Researcher: How does a small binder grip a patch of greasy, aromatic side chains without burying polar groups that have no partner? Our target is an alpha/beta hydrolase-fold protein from Bacillota, and the binder is a nanobody, numbered sequentially along its chain.

Target: MDTLRFLTEQAIPSLKQQFDLLENIKIILGGYSLAGLFALWASTQTKLFYGVAAASPSVWFPGWMEFEQQHPIQAQHVYLSLGDKEEHTKNAVMAVVGDNIRALHSRLAERGTDCTLEWNSGGHFKDSDMRAAKAFRWMMEEHT

Starting nanobody: EVQLVESGGGLVQAGGSLRLSCVASGIQGLRGAGAWYRQPPGNERDWVATISTIFILYADSVKGRFTVSRDNAKNTLYLQMNSLEPEDTATYYCWDYPGEIWGQGTLVTVSS

This is the structural model for those sequences.
Amino acid sequence: MDTLRFLTEQAIPSLKQQFDLLENIKIILGGYSLAGLFALWASTQTKLFYGVAAASPSVWFPGWMEFEQQHPIQAQHVYLSLGDKEEHTKNAVMAVVGDNIRALHSRLAERGTDCTLEWNSGGHFKDSDMRAAKAFRWMMEEHT
Amino acid sequence: EVQLVESGGGLVQAGGSLRLSCVASGIQGLRGAGAWYRQPPGNERDWVATISTIFILYADSVKGRFTVSRDNAKNTLYLQMNSLEPEDTATYYCWDYPGEIWGQGTLVTVSS
Repeated sequence: MDTLRFLTEQAIPSLKQQFDLLENIKIILGGYSLAGLFALWASTQTKLFYGVAAASPSVWFPGWMEFEQQHPIQAQHVYLSLGDKEEHTKNAVMAVVGDNIRALHSRLAERGTDCTLEWNSGGHFKDSDMRAAKAFRWMMEEHT
Repeated sequence: EVQLVESGGGLVQAGGSLRLSCVASGIQGLRGAGAWYRQPPGNERDWVATISTIFILYADSVKGRFTVSRDNAKNTLYLQMNSLEPEDTATYYCWDYPGEIWGQGTLVTVSS
């Protein structure tokens, strides 16, 4: 809440003024892991974000899938990715991350959201900077 | 190795309040995320609230009435329940990341 309020009430307005941006400029929020989940959650709270770029988001968080079902993500464009070994963790709660991200992708697709689910090689901590970059690249490119 | 002990349940009239506690003992305690679930009589366990370092989530049925919090020094997760309704009657369980452990639960009965 405090972080989202800072973004919406101070940071984004300040950037628009500082760089003379158009009022209707498209805003993308993204992140890796817990920050990826934050970006998804933020899009349930406001229509401000044109797109969400969530790489390896922590969608295993207890209650997240139930919350999102009742408070849908509002962004029109959503990138999801996950490392292909992340769901093979011995942590039983985190191991549902693969099932959850597949279910989330299906929900978004059923709602007509422009979305994708990309699988990366490896576990949670491999190439996180490159995986985050791929997420934003997908957002900046036109999709077919 | 990690144990969770819930307490604070009891019988309360509708409109009343209760504060539940969940004390974690053992090596790790509460480090990342904590959650409350409840199981109404004859029903499956339902998610109630989750707390983490960056945000807090509530089920719609309890939002505005329940508040989850934690005291890291005491390894304790709390659930403040206000404006209780008969529909809140359930056994309440806490859950702790990374422990993956459930407590035995504490019964809350809300009479009309």

Modeller: The structures, and whether each edit helps or hurts binding, are computed predictions that no measurement has confirmed.

Researcher: Take Leu30Met+Glu100Asn. In CDR1, Leu30 has no lasting contact, while Glu100 in CDR3 hydrogen-bonds to target Asn91. Would this variant outcompete the starting design?

Modeller: Yes, it is predicted to, and both edits carry forward. Met30 stays off the target, and Asn100 rests against target Val93. A shorter, neutral side chain may suit that loop's edge, but neither edit is isolated.

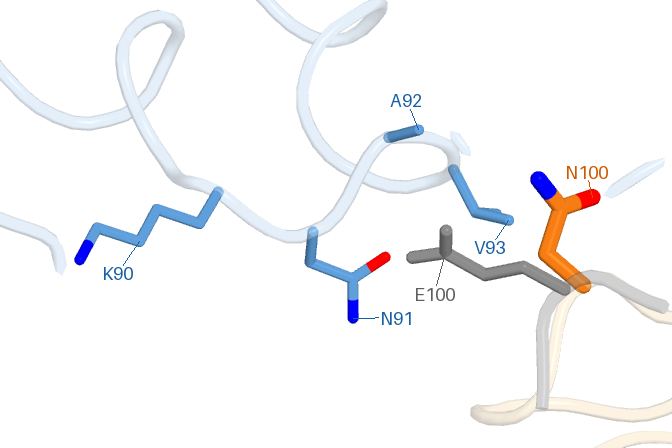
Glu100Asn near target Asn91 and Val93, with the old side chain gray, the new one orange and target residues blue. Throughout, dashed lines are the polar contacts of just the one model drawn; a bond that most other predictions lack is treated as absent in the text.

Researcher: Suppose we swap in Ala35Asn+Ser52Tyr. Ala35 in CDR1 touches target Pro62, and Ser52 in CDR2 touches target Phe61. Is that an upgrade?

Modeller: No, a large predicted downgrade, with no reliable bound arrangement. Both small residues face the same target loop, so larger ones probably crowd it.

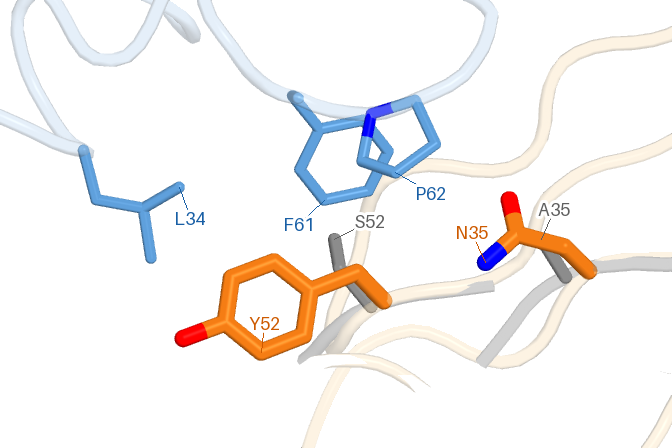
Ala35Asn+Ser52Tyr with target Leu34, Phe61 and Pro62.

Researcher: Ile54 in CDR2 lies against the target's helical Leu34 and Phe38. Does Ile54Asn gain binding?

Modeller: No, it is predicted to lose binding. Asn54 only grazes target Phe38. A polar amide is probably a poor substitute for hydrocarbon on this oily surface.

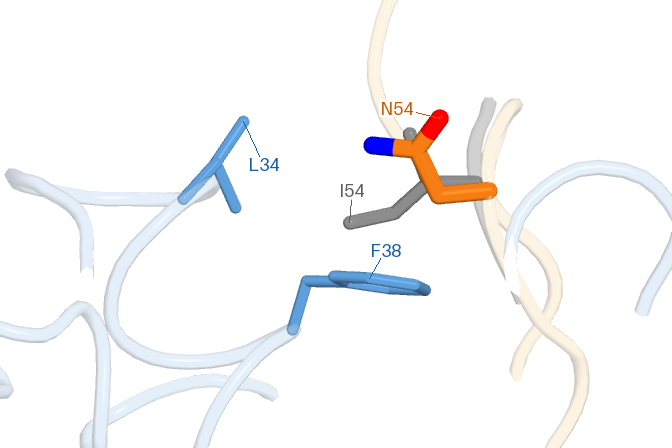
Ile54Asn with target Leu34 and Phe38.

Researcher: Consider Ala35Val+Phe55Ile+Tyr97Leu. Ala35 meets target Pro62, Phe55 in CDR2 covers target Leu37, Phe38, Trp41 and Phe61, and Tyr97 in CDR3 meets target Trp60 and Met94. Is affinity better than in the best design so far?

Modeller: No, predicted affinity is about equal, so the edits are dropped. Val35 keeps its partner, Ile55 loses only target Phe61, and Leu97 touches target Trp60, Pro62 and Val93. All remain hydrophobic, and gains may offset losses.

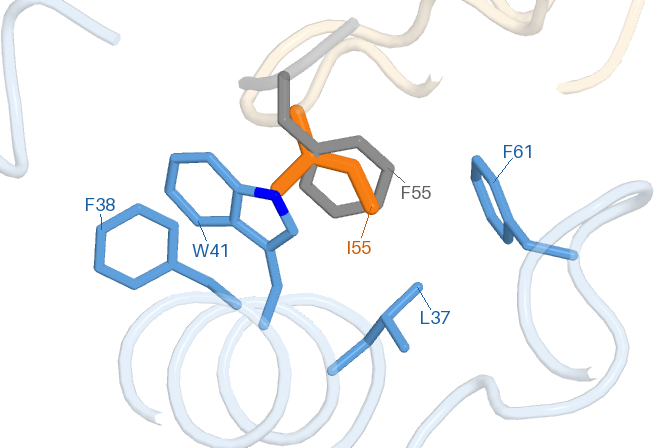
Phe55Ile with target Leu37, Phe38, Trp41 and Phe61.

Researcher: Asn100 rests on target Val93. Hypothetically, would Asn100Gln make binding worse or better?

Modeller: Worse, by prediction. Gln100 merely brushes target Ala92 and Val93. The extra methylene may carry the amide past its best fit.

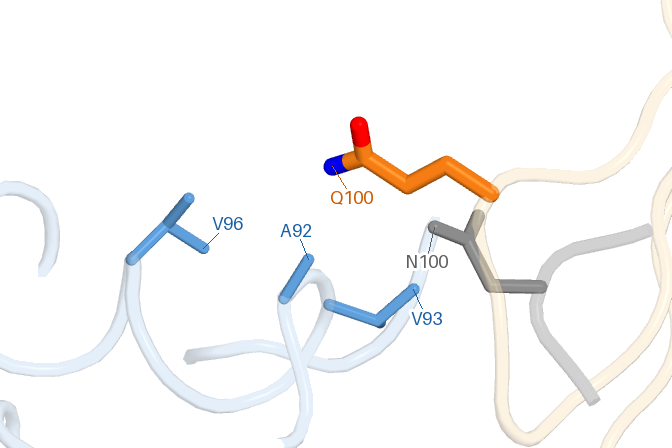
Asn100Gln with target Ala92, Val93 and Val96.

Researcher: Thr50 in CDR2 hydrogen-bonds to the backbone of target Pro62, and Tyr97 contacts target Trp60 and Met94. Following Thr50Leu+Tyr97Leu, how does the binder compare?

Modeller: It is expected to bind far worse, and finds no convincing placement. Leu97 was tolerated in an earlier combination, so suspicion falls on Leu50, whose side chain cannot make that hydrogen bond.

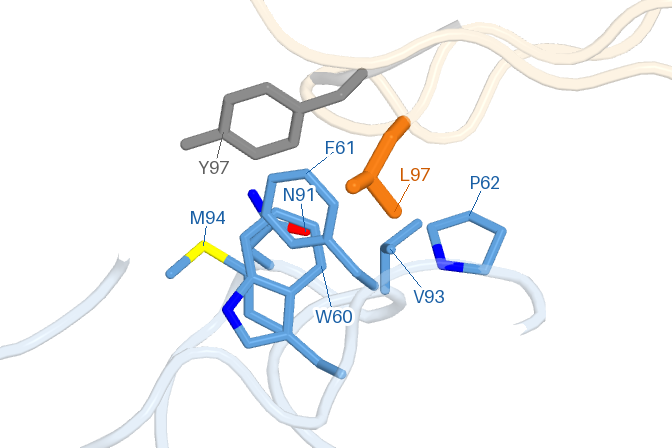
Tyr97Leu, laid onto the earlier design's pose, with target Trp60, Pro62, Val93 and Met94.

Researcher: Would Ile54Leu, at the residue touching target Leu34 and Phe38, outcompete the best design so far?

Modeller: Yes, by a wide predicted margin, and it is kept. Leu54 holds both contacts and adds a backbone-to-backbone hydrogen bond with target Met1. Binder Thr50, Phe55 and Leu57 also gain packing on target Pro62, Leu34 and Trp64, respectively. Moving the branch point away from the backbone may let CDR2 settle closer.

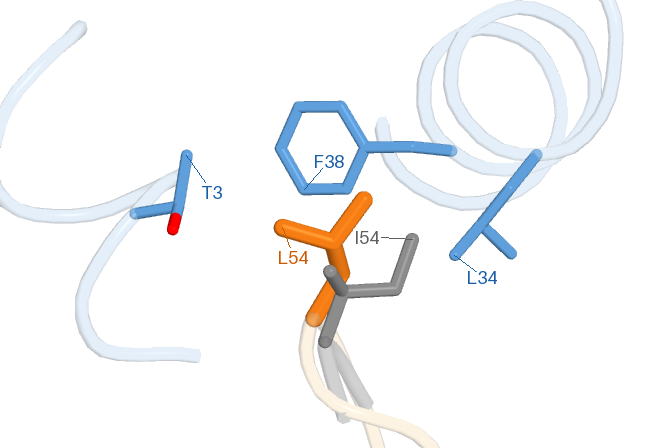
Ile54Leu with target Thr3, Leu34 and Phe38.

Researcher: Ala33 in CDR1 touches target Phe61, and Asn100 now hydrogen-bonds to target Asn91. Would Ala33Met+Asn100His be an upgrade?

Modeller: No, the prediction is more of a wash, and neither edit stays. Met33 reaches target Trp60 as well as Phe61, while His100 loses steady contact. The backbone of binder Pro98 picks up a hydrogen bond to target Asn91, perhaps compensating.

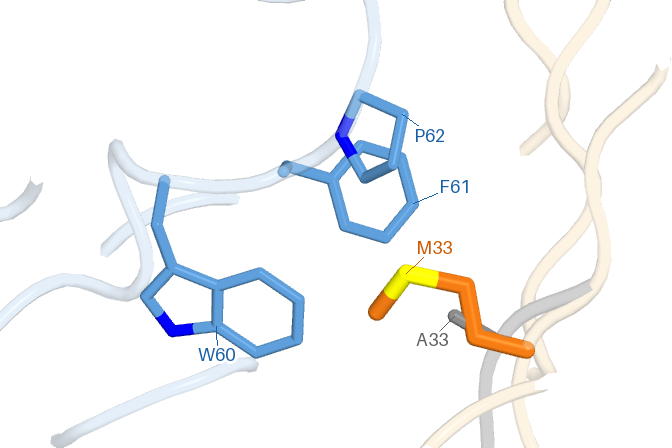
Ala33Met with target Trp60, Phe61 and Pro62.

Researcher: Leu54 and Phe55 together cover target Leu34, Leu37, Phe38 and Trp41, and Leu54 bonds to target Met1. Is Leu54Val+Phe55Leu a gain-of-binding variant?

Modeller: No, it loses heavily in the predictions. Val54 lacks that bond and scarcely reaches the helix, while Leu55 trades target Leu34 and Phe38 for Phe61. Framework Asp60 also loses its hydrogen bond to target His71. Shrinking both neighbours probably leaves the patch underfilled.

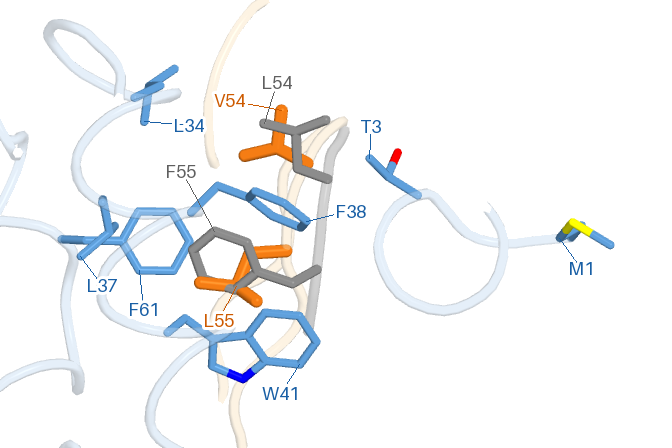
Leu54Val+Phe55Leu with target Met1, Leu34, Leu37, Phe38, Trp41 and Phe61.

Researcher: Ser52 meets target Phe61, Phe55 covers the helical patch, and Leu57 in CDR2 touches target Trp64 and Phe67. Does Ser52Arg+Phe55Pro+Leu57His give better affinity?

Modeller: No, far poorer predicted affinity, without a dependable docked structure. A bulky charge, a constrained backbone and a more polar ring arrive together at a hydrophobic surface, and any could be responsible.

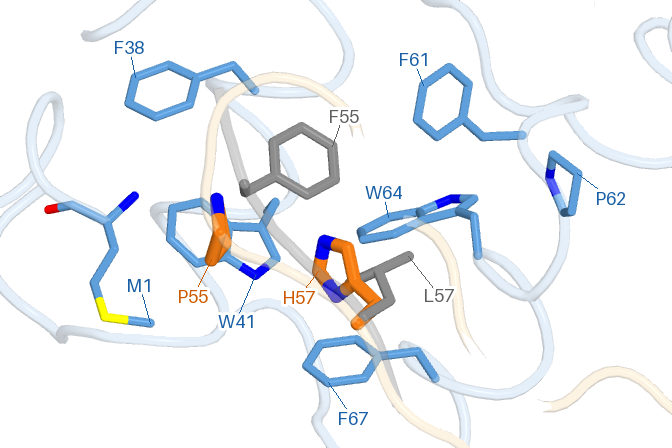
Phe55Pro+Leu57His, laid onto the earlier design's pose, with target Phe38, Trp41, Phe61, Trp64 and Phe67.

Researcher: Would Phe55Leu+Leu57Pro+Asn100Ala make binding worse or better? The old residues contact the target's helical patch, its Trp64 and Phe67, and its Asn91, respectively.

Modeller: Much worse, as modelled, and no clear complex forms. Proline may distort the CDR2 strand, while the other edits remove a ring and a hydrogen-bonding group.

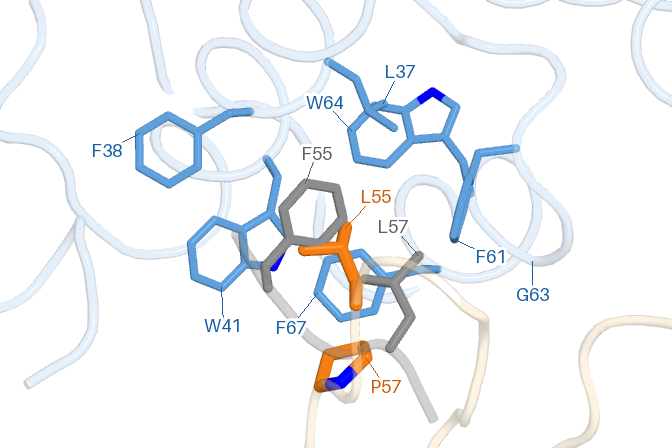
Phe55Leu+Leu57Pro with target Leu37, Phe38, Trp41, Trp64 and Phe67.

Researcher: In CDR1, Gln28 and Gly32 make no steady contact, and Ala33 touches target Phe61. How does Gln28Ile+Gly32Phe+Ala33Asn compare with the best design so far?

Modeller: It is predicted to bind better, and all three carry forward. None of the new residues holds onto the target, so their contacts don't explain it. CDR3 rearranges, perhaps because CDR1 changes shape: Tyr97 trades target Met94 for Phe61 and Pro62, and Pro98 replaces Asn100 in bonding to target Asn91.

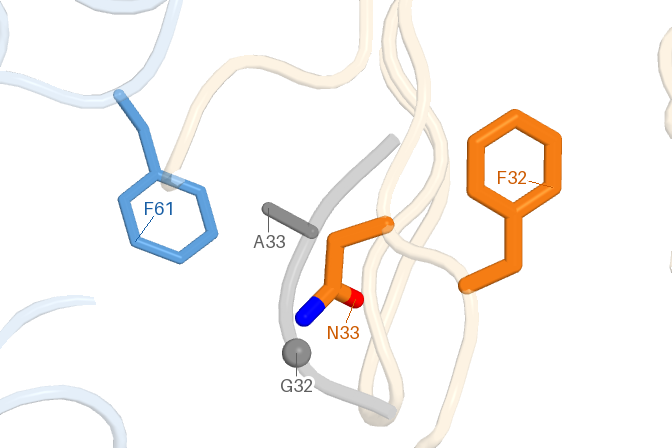
Gly32Phe+Ala33Asn with target Phe61.

Researcher: Ser52 still sits against target Phe61. Would Ser52Tyr alone outcompete the best design so far?

Modeller: No, it is expected to lose badly. Tyr52 touches target Leu37 and Phe61, but binder Thr50 and Tyr97 lose packing on target Pro62, and Leu54 leaves target Leu34. The ring seems to wedge the surfaces apart.

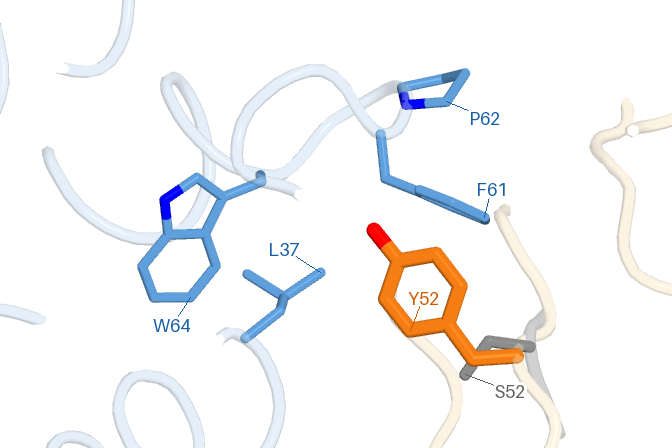
Ser52Tyr with target Leu37, Phe61, Pro62 and Trp64.

Researcher: Suppose we make only Ala35Val, where alanine touches target Pro62. Is that an upgrade?

Modeller: No, a predicted downgrade. Val35 still touches that proline, but binder Tyr37 and Thr50 no longer pack against it. The added bulk probably displaces its neighbours, a cost the other edits may have masked in the earlier neutral combination.

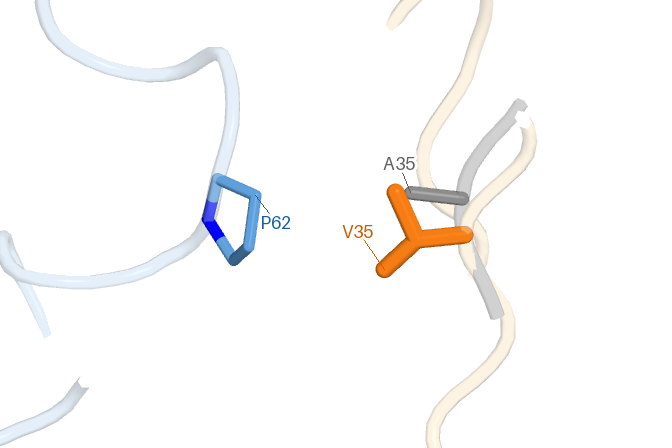
Ala35Val with target Pro62.

Researcher: Does Ala35Val+Leu54Ala+Phe55Met gain binding? Ala35 meets target Pro62, Leu54 meets target Leu34 and Phe38, and Phe55 meets target Leu37, Phe38 and Trp41.

Modeller: No, the computed loss is large, with no trustworthy binding position. Val35 is already unfavourable alone, and the other edits probably thin the cover over the target's helix.

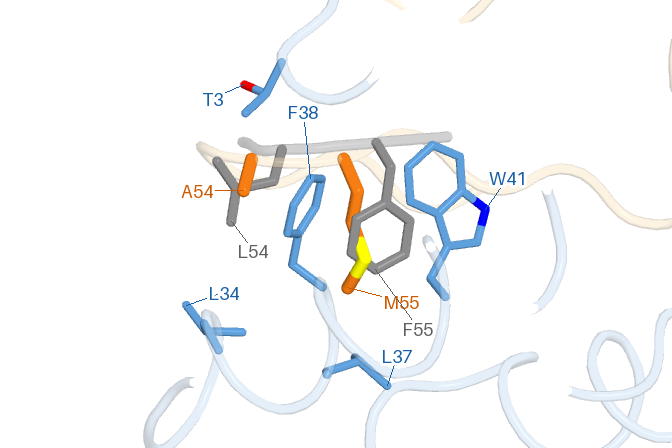
Leu54Ala+Phe55Met with target Leu34, Leu37, Phe38 and Trp41.

Researcher: Thr50 bonds to target Pro62, Phe55 lies on the helix, and Pro98's backbone bonds to target Asn91. Does Thr50Asp+Phe55Met+Pro98Phe improve affinity?

Modeller: No, expected affinity is much poorer, and the binder's placement is uncertain. Aspartate would bury a charge and lacks threonine's hydroxyl donor, though the other edits may contribute.

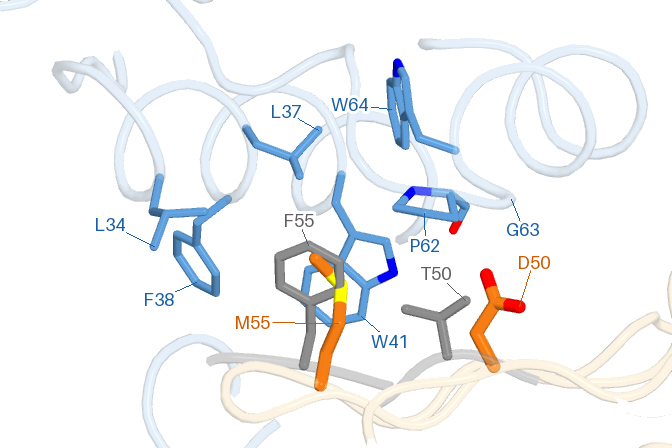
Thr50Asp+Phe55Met with target Leu37, Phe38, Trp41 and Pro62.

Researcher: Would Thr50Ile+Phe55Ile make binding worse or better? Thr50 packs and hydrogen-bonds at target Pro62, while Phe55 touches target Leu37, Phe38 and Trp41.

Modeller: Far worse, by prediction, with no settled complex. Ile55 was tolerated in an earlier combination, which points toward Ile50. It keeps threonine's branching but loses the hydroxyl.

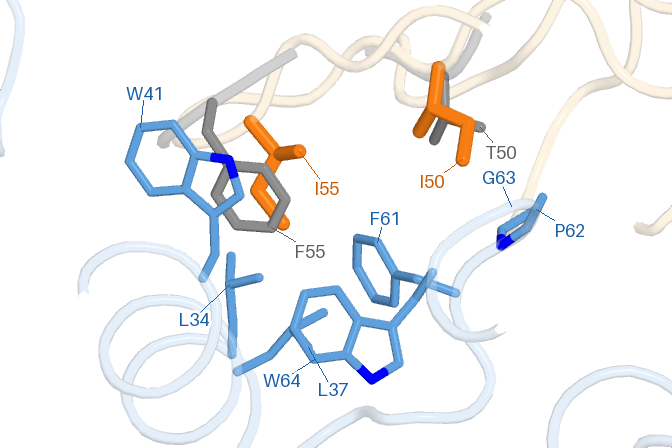
Thr50Ile+Phe55Ile, laid onto the earlier design's pose, with target Leu37, Trp41, Phe61 and Pro62.

Researcher: Which design comes out best overall?

Modeller: The one carrying Gln28Ile+Leu30Met+Gly32Phe+Ala33Asn+Ile54Leu+Glu100Asn. It is predicted to bind far better than the start, with a confidently modelled interface.

Final nanobody: EVQLVESGGGLVQAGGSLRLSCVASGIIGMRFNGAWYRQPPGNERDWVATISTLFILYADSVKGRFTVSRDNAKNTLYLQMNSLEPEDTATYYCWDYPGNIWGQGTLVTVSS

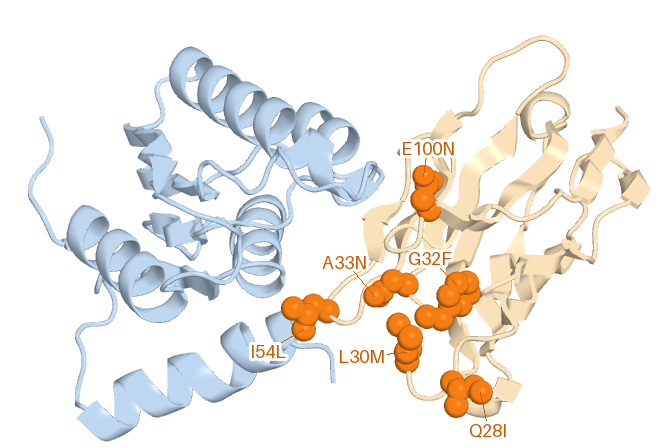
The whole final complex, with the target pale blue, the binder pale orange and side chains that differ from the start as orange spheres.

Researcher: So what does this target want from a binder?

Modeller: The predictions favor hydrophobic cover from CDR2: Leu54 on target Leu34 and Phe38, Phe55 on target Leu37, Phe38 and Trp41, and Leu57 on target Trp41, Trp64 and Phe67. Against target Phe61 and Pro62, they favor small Ala35 and Ser52, plus Thr50 with its hydrogen bond, although Thr50 is never changed alone. Binder Tyr37, Trp47, Trp95 and Tyr97 surround that loop with aromatic rings. At the rim, binder Asp60 bonds to target His71, Pro98 bonds to target Asn91, and asparagine suits position 100 better than glutamine.

On the binder, they argue against bulk at 35 or 52, a polar or undersized residue at 54, losing the hydroxyl at 50, and, less certainly, proline at 55 or 57.